A minibinder on the strands and loops of a DUF3055 protein

The surface this binder covered was a set of beta strands bearing aliphatic side chains and tyrosines, bordered by loops and a short stretch of helix. It belonged to our target, a DUF3055 domain-containing protein from Bacillaceae. Every complex here was modelled, and every binding outcome was predicted from those models rather than measured.

The target had this sequence: MDIHFLSDVTEQAEVRYISMHTETRRYDVAVLTSPRLEEKNEVVFIDLQGPRYTKINKNHIEDSEYLAHAFNVNEYESDEIYEILNQILNN

The 92-residue minibinder began as: MREIVVRWLESILASPDASESMKSGARRLLAQAAAAESPEQDAALTIAAIIFTALIDFFAEDEDGEEDPEAAESIRRLLENFLRELREAMRQ

Predicted structure:
Amino acid sequence: MDIHFLSDVTEQAEVRYISMHTETRRYDVAVLTSPRLEEKNEVVFIDLQGPRYTKINKNHIEDSEYLAHAFNVNEYESDEIYEILNQILNN
Amino acid sequence: MREIVVRWLESILASPDASESMKSGARRLLAQAAAAESPEQDAALTIAAIIFTALIDFFAEDEDGEEDPEAAESIRRLLENFLRELREAMRQ
């Protein structure tokens, strides 16, 4: 389905849907990008099973404390989120 | 879960602090809710509502937080209440 998130005050946003599983659980996630977010080197990561979301600065995703704090999760879960983000952002 | 999504969207329409862009998005999603007839369509609606909430949170904050912090806070309280209700429903 081709969805446009265009609004009067916002630029078009792209939503990328990904379902994946790790050693511990299945993740259903969406990654939101837009020109405004790209300007700041950011994305919005959405955990559809939480549901929860947060804005992530791509410069800091290798810092496990950054991700653990951003998602309010333990270090093991932040490492899983890092792996997901790294796959999404580099593919 | 549909009921939680519909209440969230209606609260946006009723809010004097929601922009016309937010209300337009809420109307579109309410039309989708009225047309949904299958579990797959209900799931898609819920996902769309979560994404809509994230768009409001990050794009509205960029504008309303700079010009009208009270309006931005009002919208944030509505969206946080929606997410809280949705999390509770998913645990049951």

The binder met the target with its third and fourth helices. Each mutant was built on the best design so far, which I will call the parent sequence.

The first mutant changed alanine 54 to tyrosine and arginine 87 to tryptophan. Ala54 had nestled against the target's Ile46 and Tyr53, while Arg87 had touched target Pro51 and hydrogen-bonded to its backbone. The mutant was predicted to associate far less readily than the parent sequence. No reliable bound arrangement emerged. A tyrosine may have been too bulky for the alanine's space, although either mutation could have been responsible.

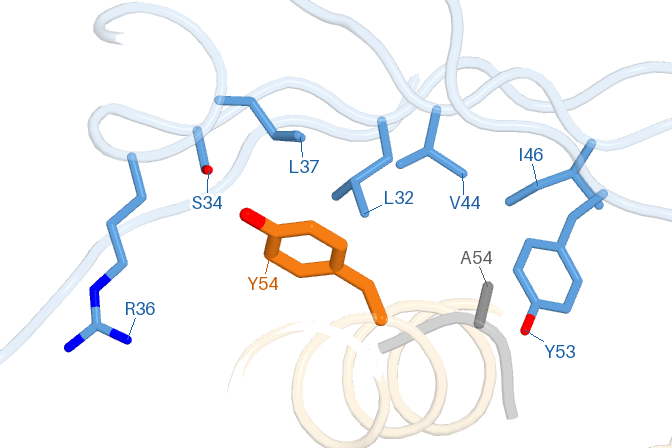
Alanine 54 to tyrosine, with the old side chain in gray, the new in orange, and target residues including Ile46 and Tyr53 in blue. Dashes in these pictures mark polar contacts in a single prediction; the text follows the consensus of the predictions, so the two can differ.

Next came isoleucine 51 to glutamine with phenylalanine 59 to leucine. These third-helix residues had rested on the target's Val15 and Ser34, respectively. The modelled interface was plausibly far less stable, and the binder could not be placed with confidence. A polar amide facing a hydrophobic strand was a likely cause, though it was not tested alone.

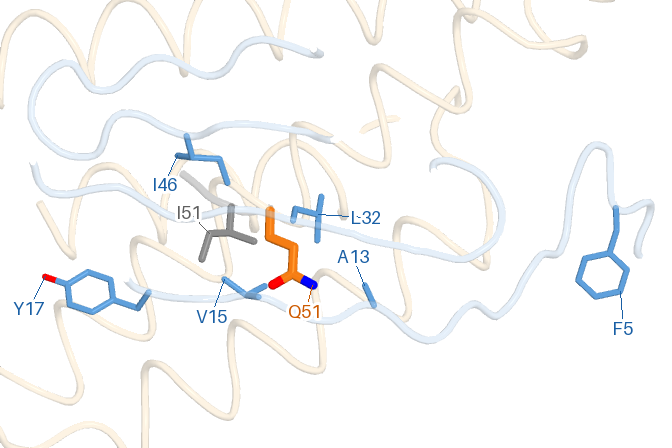
Isoleucine 51 to glutamine, near target Val15, Tyr17, Leu32 and Ile46.

Then came arginine 87 to lysine, at the fourth-helix position that hydrogen-bonded to the backbone of target Pro51. Predicted binding stayed about where it was, and the parent sequence was kept. The lysine only grazed the target's Gly50 and Pro51, suggesting that the hydrogen bond had contributed little.

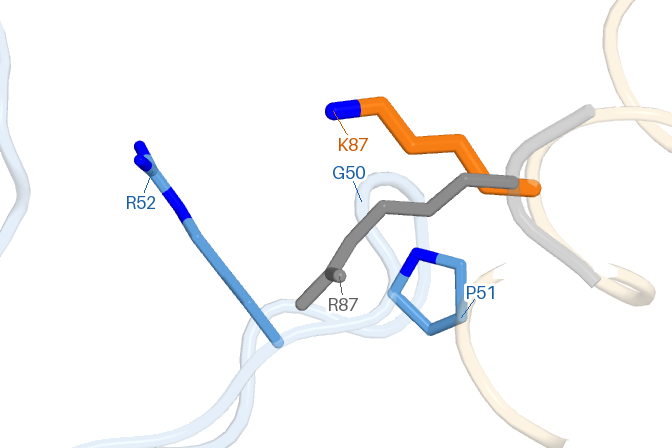
Arginine 87 to lysine, beside target Gly50, Pro51 and Arg52.

Another mutant paired aspartate 62 to glutamate with methionine 90 to histidine. Asp62 had formed salt bridges with the target's Arg36 and Lys40, and Met90 had leaned on its Pro51. The computed affinity hardly moved, and neither mutation was kept. Glu62 just reached target Arg36, and His90 skimmed the target loop from Leu48 to Pro51. Binder Ile51 picked up target Ala30, while binder Arg87 stopped packing against the proline. The salt bridges therefore seemed dispensable.

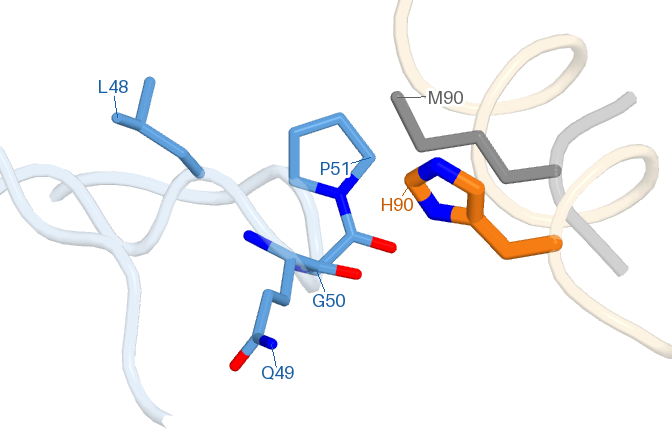
Methionine 90 to histidine, along the target loop from Leu48 to Pro51.

Alanine 54 to valine was tried with leucine 83 to isoleucine. Both original residues had touched the target's Tyr53, with Ala54 also meeting its Ile46 and Leu83 its Pro51. The prediction was a large regression from the parent sequence, and there was no dependable complex to inspect. Both new side chains branch close to the backbone, so either might have crowded a tight fit around the tyrosine.

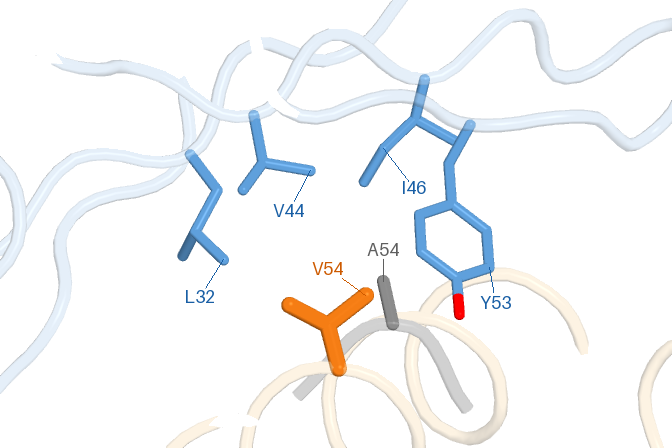
Alanine 54 to valine, among target Leu32, Val44, Ile46 and Tyr53.

The next mutant combined isoleucine 51 to valine with methionine 90 to arginine, at positions that had contacted target Val15 and Pro51, respectively. It was expected to bind more avidly than the parent sequence, and both mutations were carried forward. Val51 met the target's Tyr17 as well as Val15, and Arg90 hydrogen-bonded to the backbone of target Leu48 and Gln49. Binder Arg87 lost its packing against the proline. Either a better-seated valine or the new hydrogen bonds could have explained the gain.

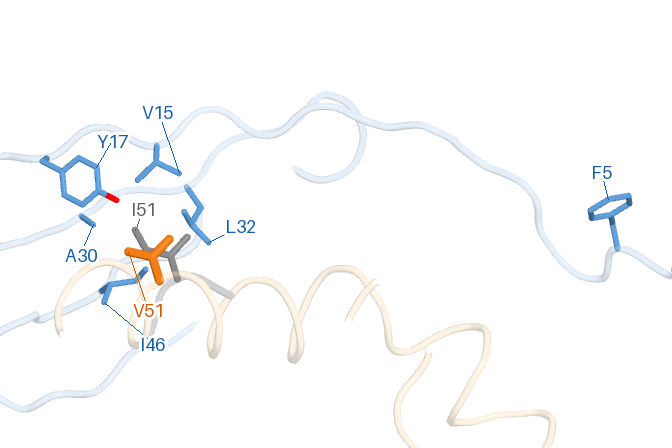
Isoleucine 51 to valine, facing target Val15, Tyr17, Ala30 and Leu32.

On that background came isoleucine 47 to valine and phenylalanine 58 to glutamine. Ile47 had lain against the target's Tyr17 and Leu48, and Phe58 across its Val44, Tyr53 and Lys55. The mutant was predicted to associate about as readily as the parent sequence, which stayed in place. Val47 kept both partners, whereas Gln58 made only glancing contacts and binder Phe59 left target Ala13. A new salt bridge from binder Glu61 to target Lys55 may have offset the missing ring.

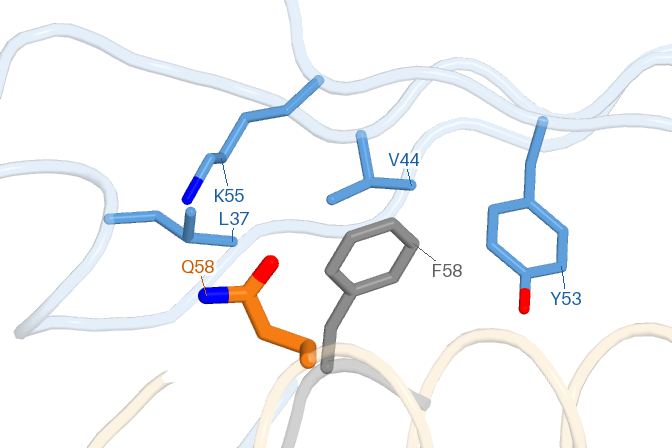
Phenylalanine 58 to glutamine, with target Leu37, Val44, Tyr53 and Lys55.

Valine 51 to aspartate then altered the residue sitting on target Val15 and Tyr17. The predicted interface was plausibly much less stable, and the valine stayed. No trustworthy binding geometry was found, probably because burying a carboxylate against hydrophobic strands strips away its water without supplying a countercharge.

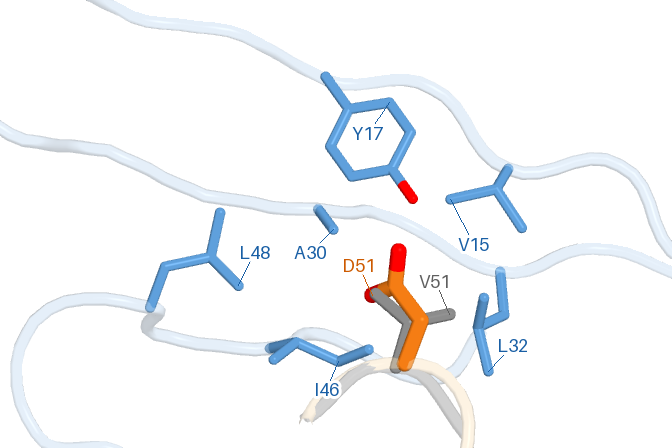
Valine 51 to aspartate, laid onto the earlier design's pose near target Val15, Tyr17 and Ile46.

Threonine 53 to alanine followed, together with phenylalanine 59 to leucine. Thr53 had touched the target's Tyr53, and Phe59 by now spanned its Glu11, Ala13, Ser34 and Leu37. Predicted binding essentially stayed put, so neither was adopted. Ala53 still reached the tyrosine, and Leu59 met target Leu32, Ser34 and Leu37. This tolerance for leucine pointed to the glutamine at binder position 51 as the likelier problem in the second mutant.

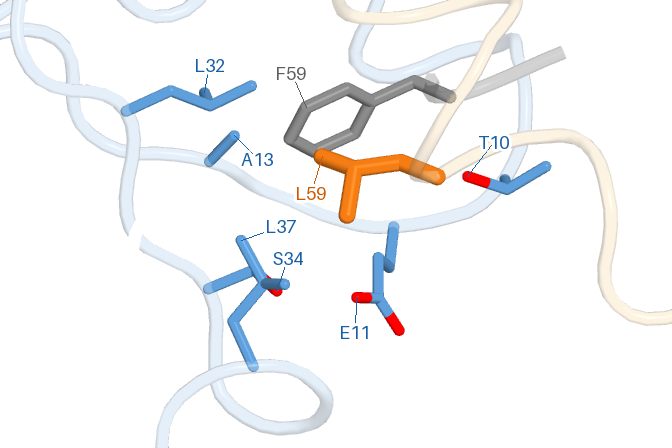
Phenylalanine 59 to leucine, near target Glu11, Ala13, Leu32, Ser34 and Leu37.

The next pair was isoleucine 47 to alanine and leucine 55 to isoleucine. Ile47 had contacted the target's Tyr17 and Leu48, and Leu55 its Leu32. The computed affinity moved upward, and this mutant became the parent sequence. Ala47 retained only Leu48, Ile55 stayed on Leu32, and binder Arg90 added packing against target Gln49. The helix may have settled more comfortably, but the contacts did not clearly explain the gain or assign it to either mutation.

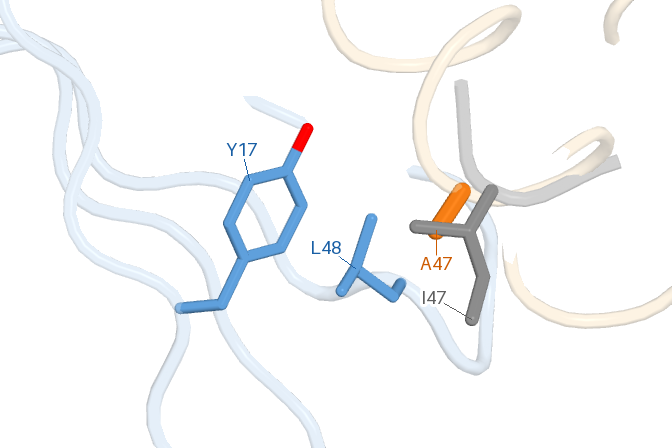
Isoleucine 47 to alanine, beside target Tyr17 and Leu48.

Arginine 90 to methionine restored the starting residue, replacing a side chain that had hydrogen-bonded to the backbone of target Leu48 and Gln49. The prediction was an improvement on the parent sequence, and the methionine was carried forward. It lay against target Pro51, whose nonpolar ring probably suited it. Binder Arg87 now touched target Arg52 despite their like charges, and binder Phe58 lost target Thr54. In hindsight, the valine had probably driven the earlier gain when positions 51 and 90 changed together.

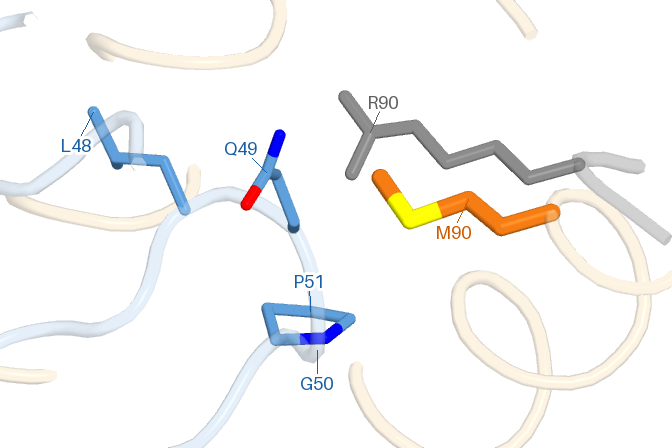
Arginine 90 to methionine, with target Leu48, Gln49, Gly50 and Pro51.

Alanine 54 to methionine was then combined with aspartate 57 to serine. Ala54 had fitted against target Ile46 and Tyr53, and Asp57 had touched and hydrogen-bonded to that same tyrosine. The mutant was expected to bind far less avidly than the parent sequence, and its position on the target was left uncertain. Crowding by methionine, loss of the hydrogen bond, or both could have been to blame.

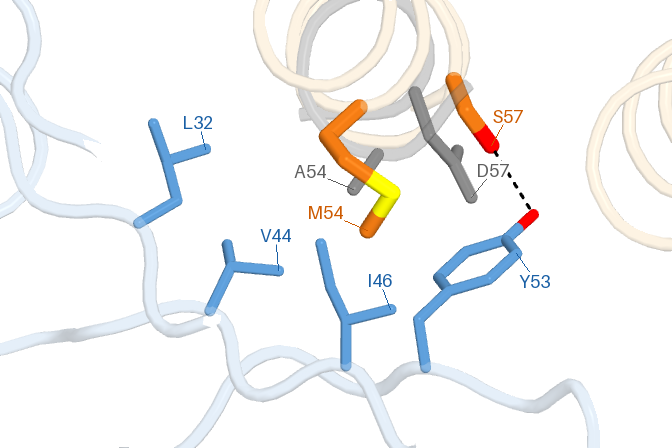
Alanine 54 to methionine and aspartate 57 to serine, facing target Leu32, Val44, Ile46 and Tyr53.

Another mutant carried isoleucine 50 to valine and leucine 86 to phenylalanine. Both original residues had pressed against target Pro51, and Ile50 also against target Leu48. It was predicted to associate much less readily than the parent sequence. The new side chains kept those partners, but binder Leu83 and Met90 both lost the proline, with Met90 meeting target Gln49 instead. The changed shapes seemed to have disrupted the cluster around the proline.

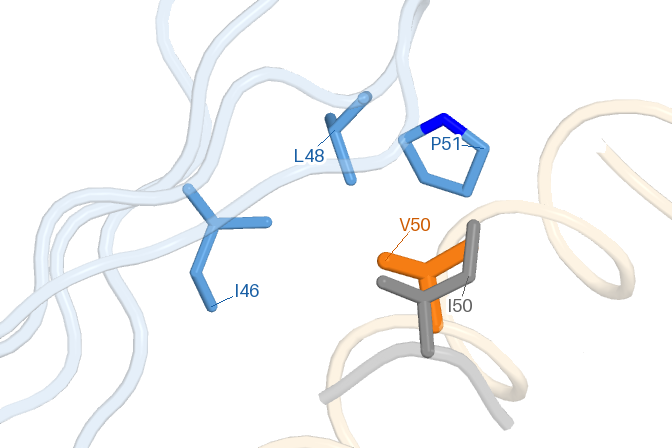
Isoleucine 50 to valine, near target Ile46, Leu48 and Pro51.

Leucine 86 to tryptophan changed just one of those contacts with target Pro51. The modelled interface was plausibly far less stable than that of the parent sequence. Trp86 still touched the proline and binder Ile55 gained target Val9, but binder Met90 again came off the proline. A large ring at position 86 therefore seemed enough to displace a useful neighbor.

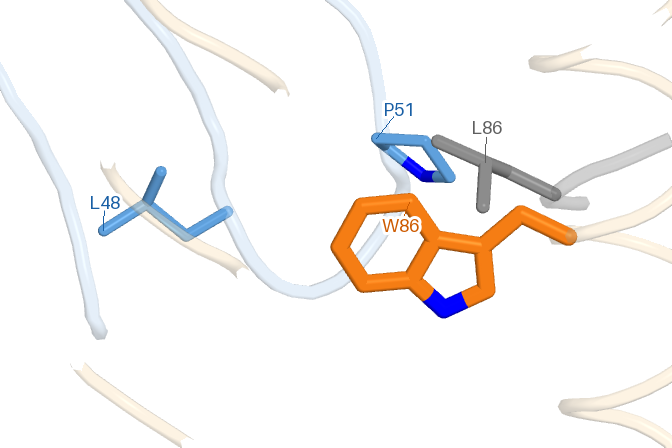
Leucine 86 to tryptophan, beside target Leu48 and Pro51.

Alanine 48 to histidine changed a third-helix residue that had only brushed target Tyr17. Predicted binding went down, and the alanine stayed. His48 made fuller contact with the tyrosine, binder Phe58 and Phe59 gained target Thr54 and Leu32, respectively, and binder Arg87 shifted from target Arg52 to Pro51. These contacts did not explain the decline, although partly burying a polar ring may have carried a cost.

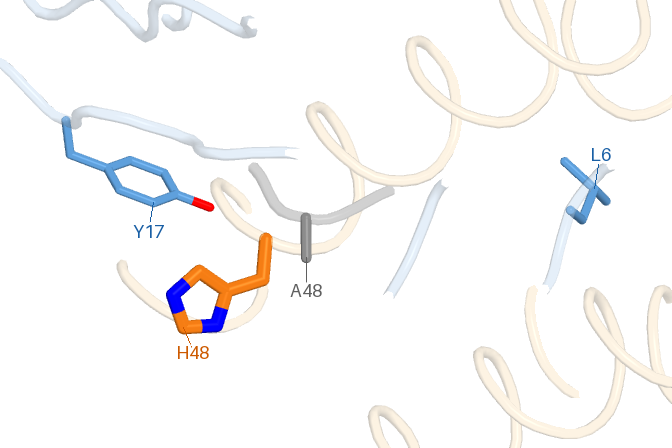
Alanine 48 to histidine, with target Leu6 and Tyr17.

Aspartate 57 to valine came with leucine 83 to phenylalanine. Asp57 had hydrogen-bonded to target Tyr53, and Leu83 had touched both that ring and target Pro51. The prediction was a steep regression from the parent sequence, with no convincing bound structure. Valine could not supply the hydrogen bond and phenylalanine may have overfilled the leucine's space, but their effects could not be separated.

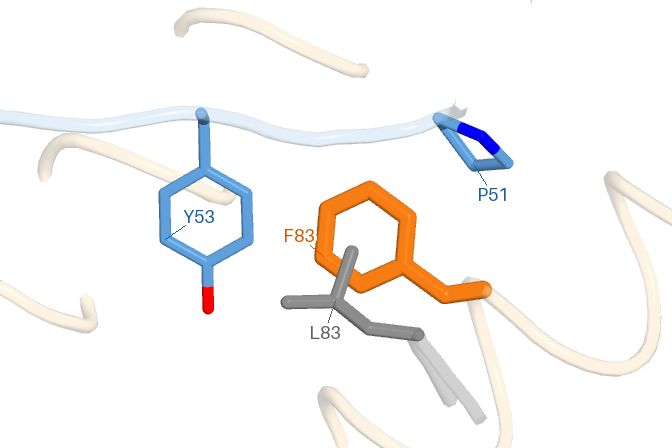
Leucine 83 to phenylalanine, next to target Pro51 and Tyr53.

The best design overall was thus the one reached when methionine returned to position 90. It differed from the start by isoleucine 47 to alanine, isoleucine 51 to valine and leucine 55 to isoleucine. It was predicted to bind far better than the start, with a confidently modelled interface.

Its sequence was: MREIVVRWLESILASPDASESMKSGARRLLAQAAAAESPEQDAALTAAAIVFTAIIDFFAEDEDGEEDPEAAESIRRLLENFLRELREAMRQ

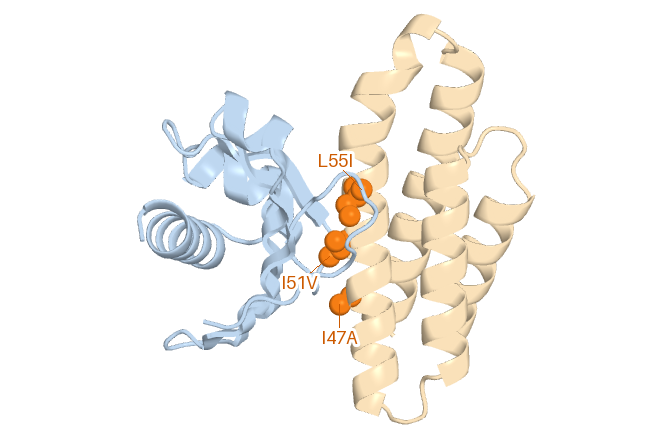
The whole final complex, with the target in pale blue, the binder in pale orange, and side chains that differ from the start as orange spheres.

So what did this target want from a binder? Along the third helix, the predictions favored compact nonpolar side chains: Ala47 on target Leu48, Val51 on target Val15 and Tyr17, Ala54 on target Ile46 and Tyr53, and Ile55 on target Leu32. Around the target's Pro51, they favored a nonaromatic, hydrophobic cluster of binder Ile50, Leu83, Leu86 and Met90. Binder Asp57 gave target Tyr53 a hydrogen-bond partner and looked worth keeping, although, like Ala54, Ile50 and Leu83, it was never changed alone. The binder's Phe58 and Phe59 covered further surface, but they tolerated some substitution, as did its positions 53, 62 and 87.

The predictions argued against a negative charge, and probably a polar amide, at binder position 51, against large rings at 86, and against histidine at 48. With less certainty, they also disfavored anything larger than alanine at 54. Above all, they favored a close hydrophobic fit over added bulk.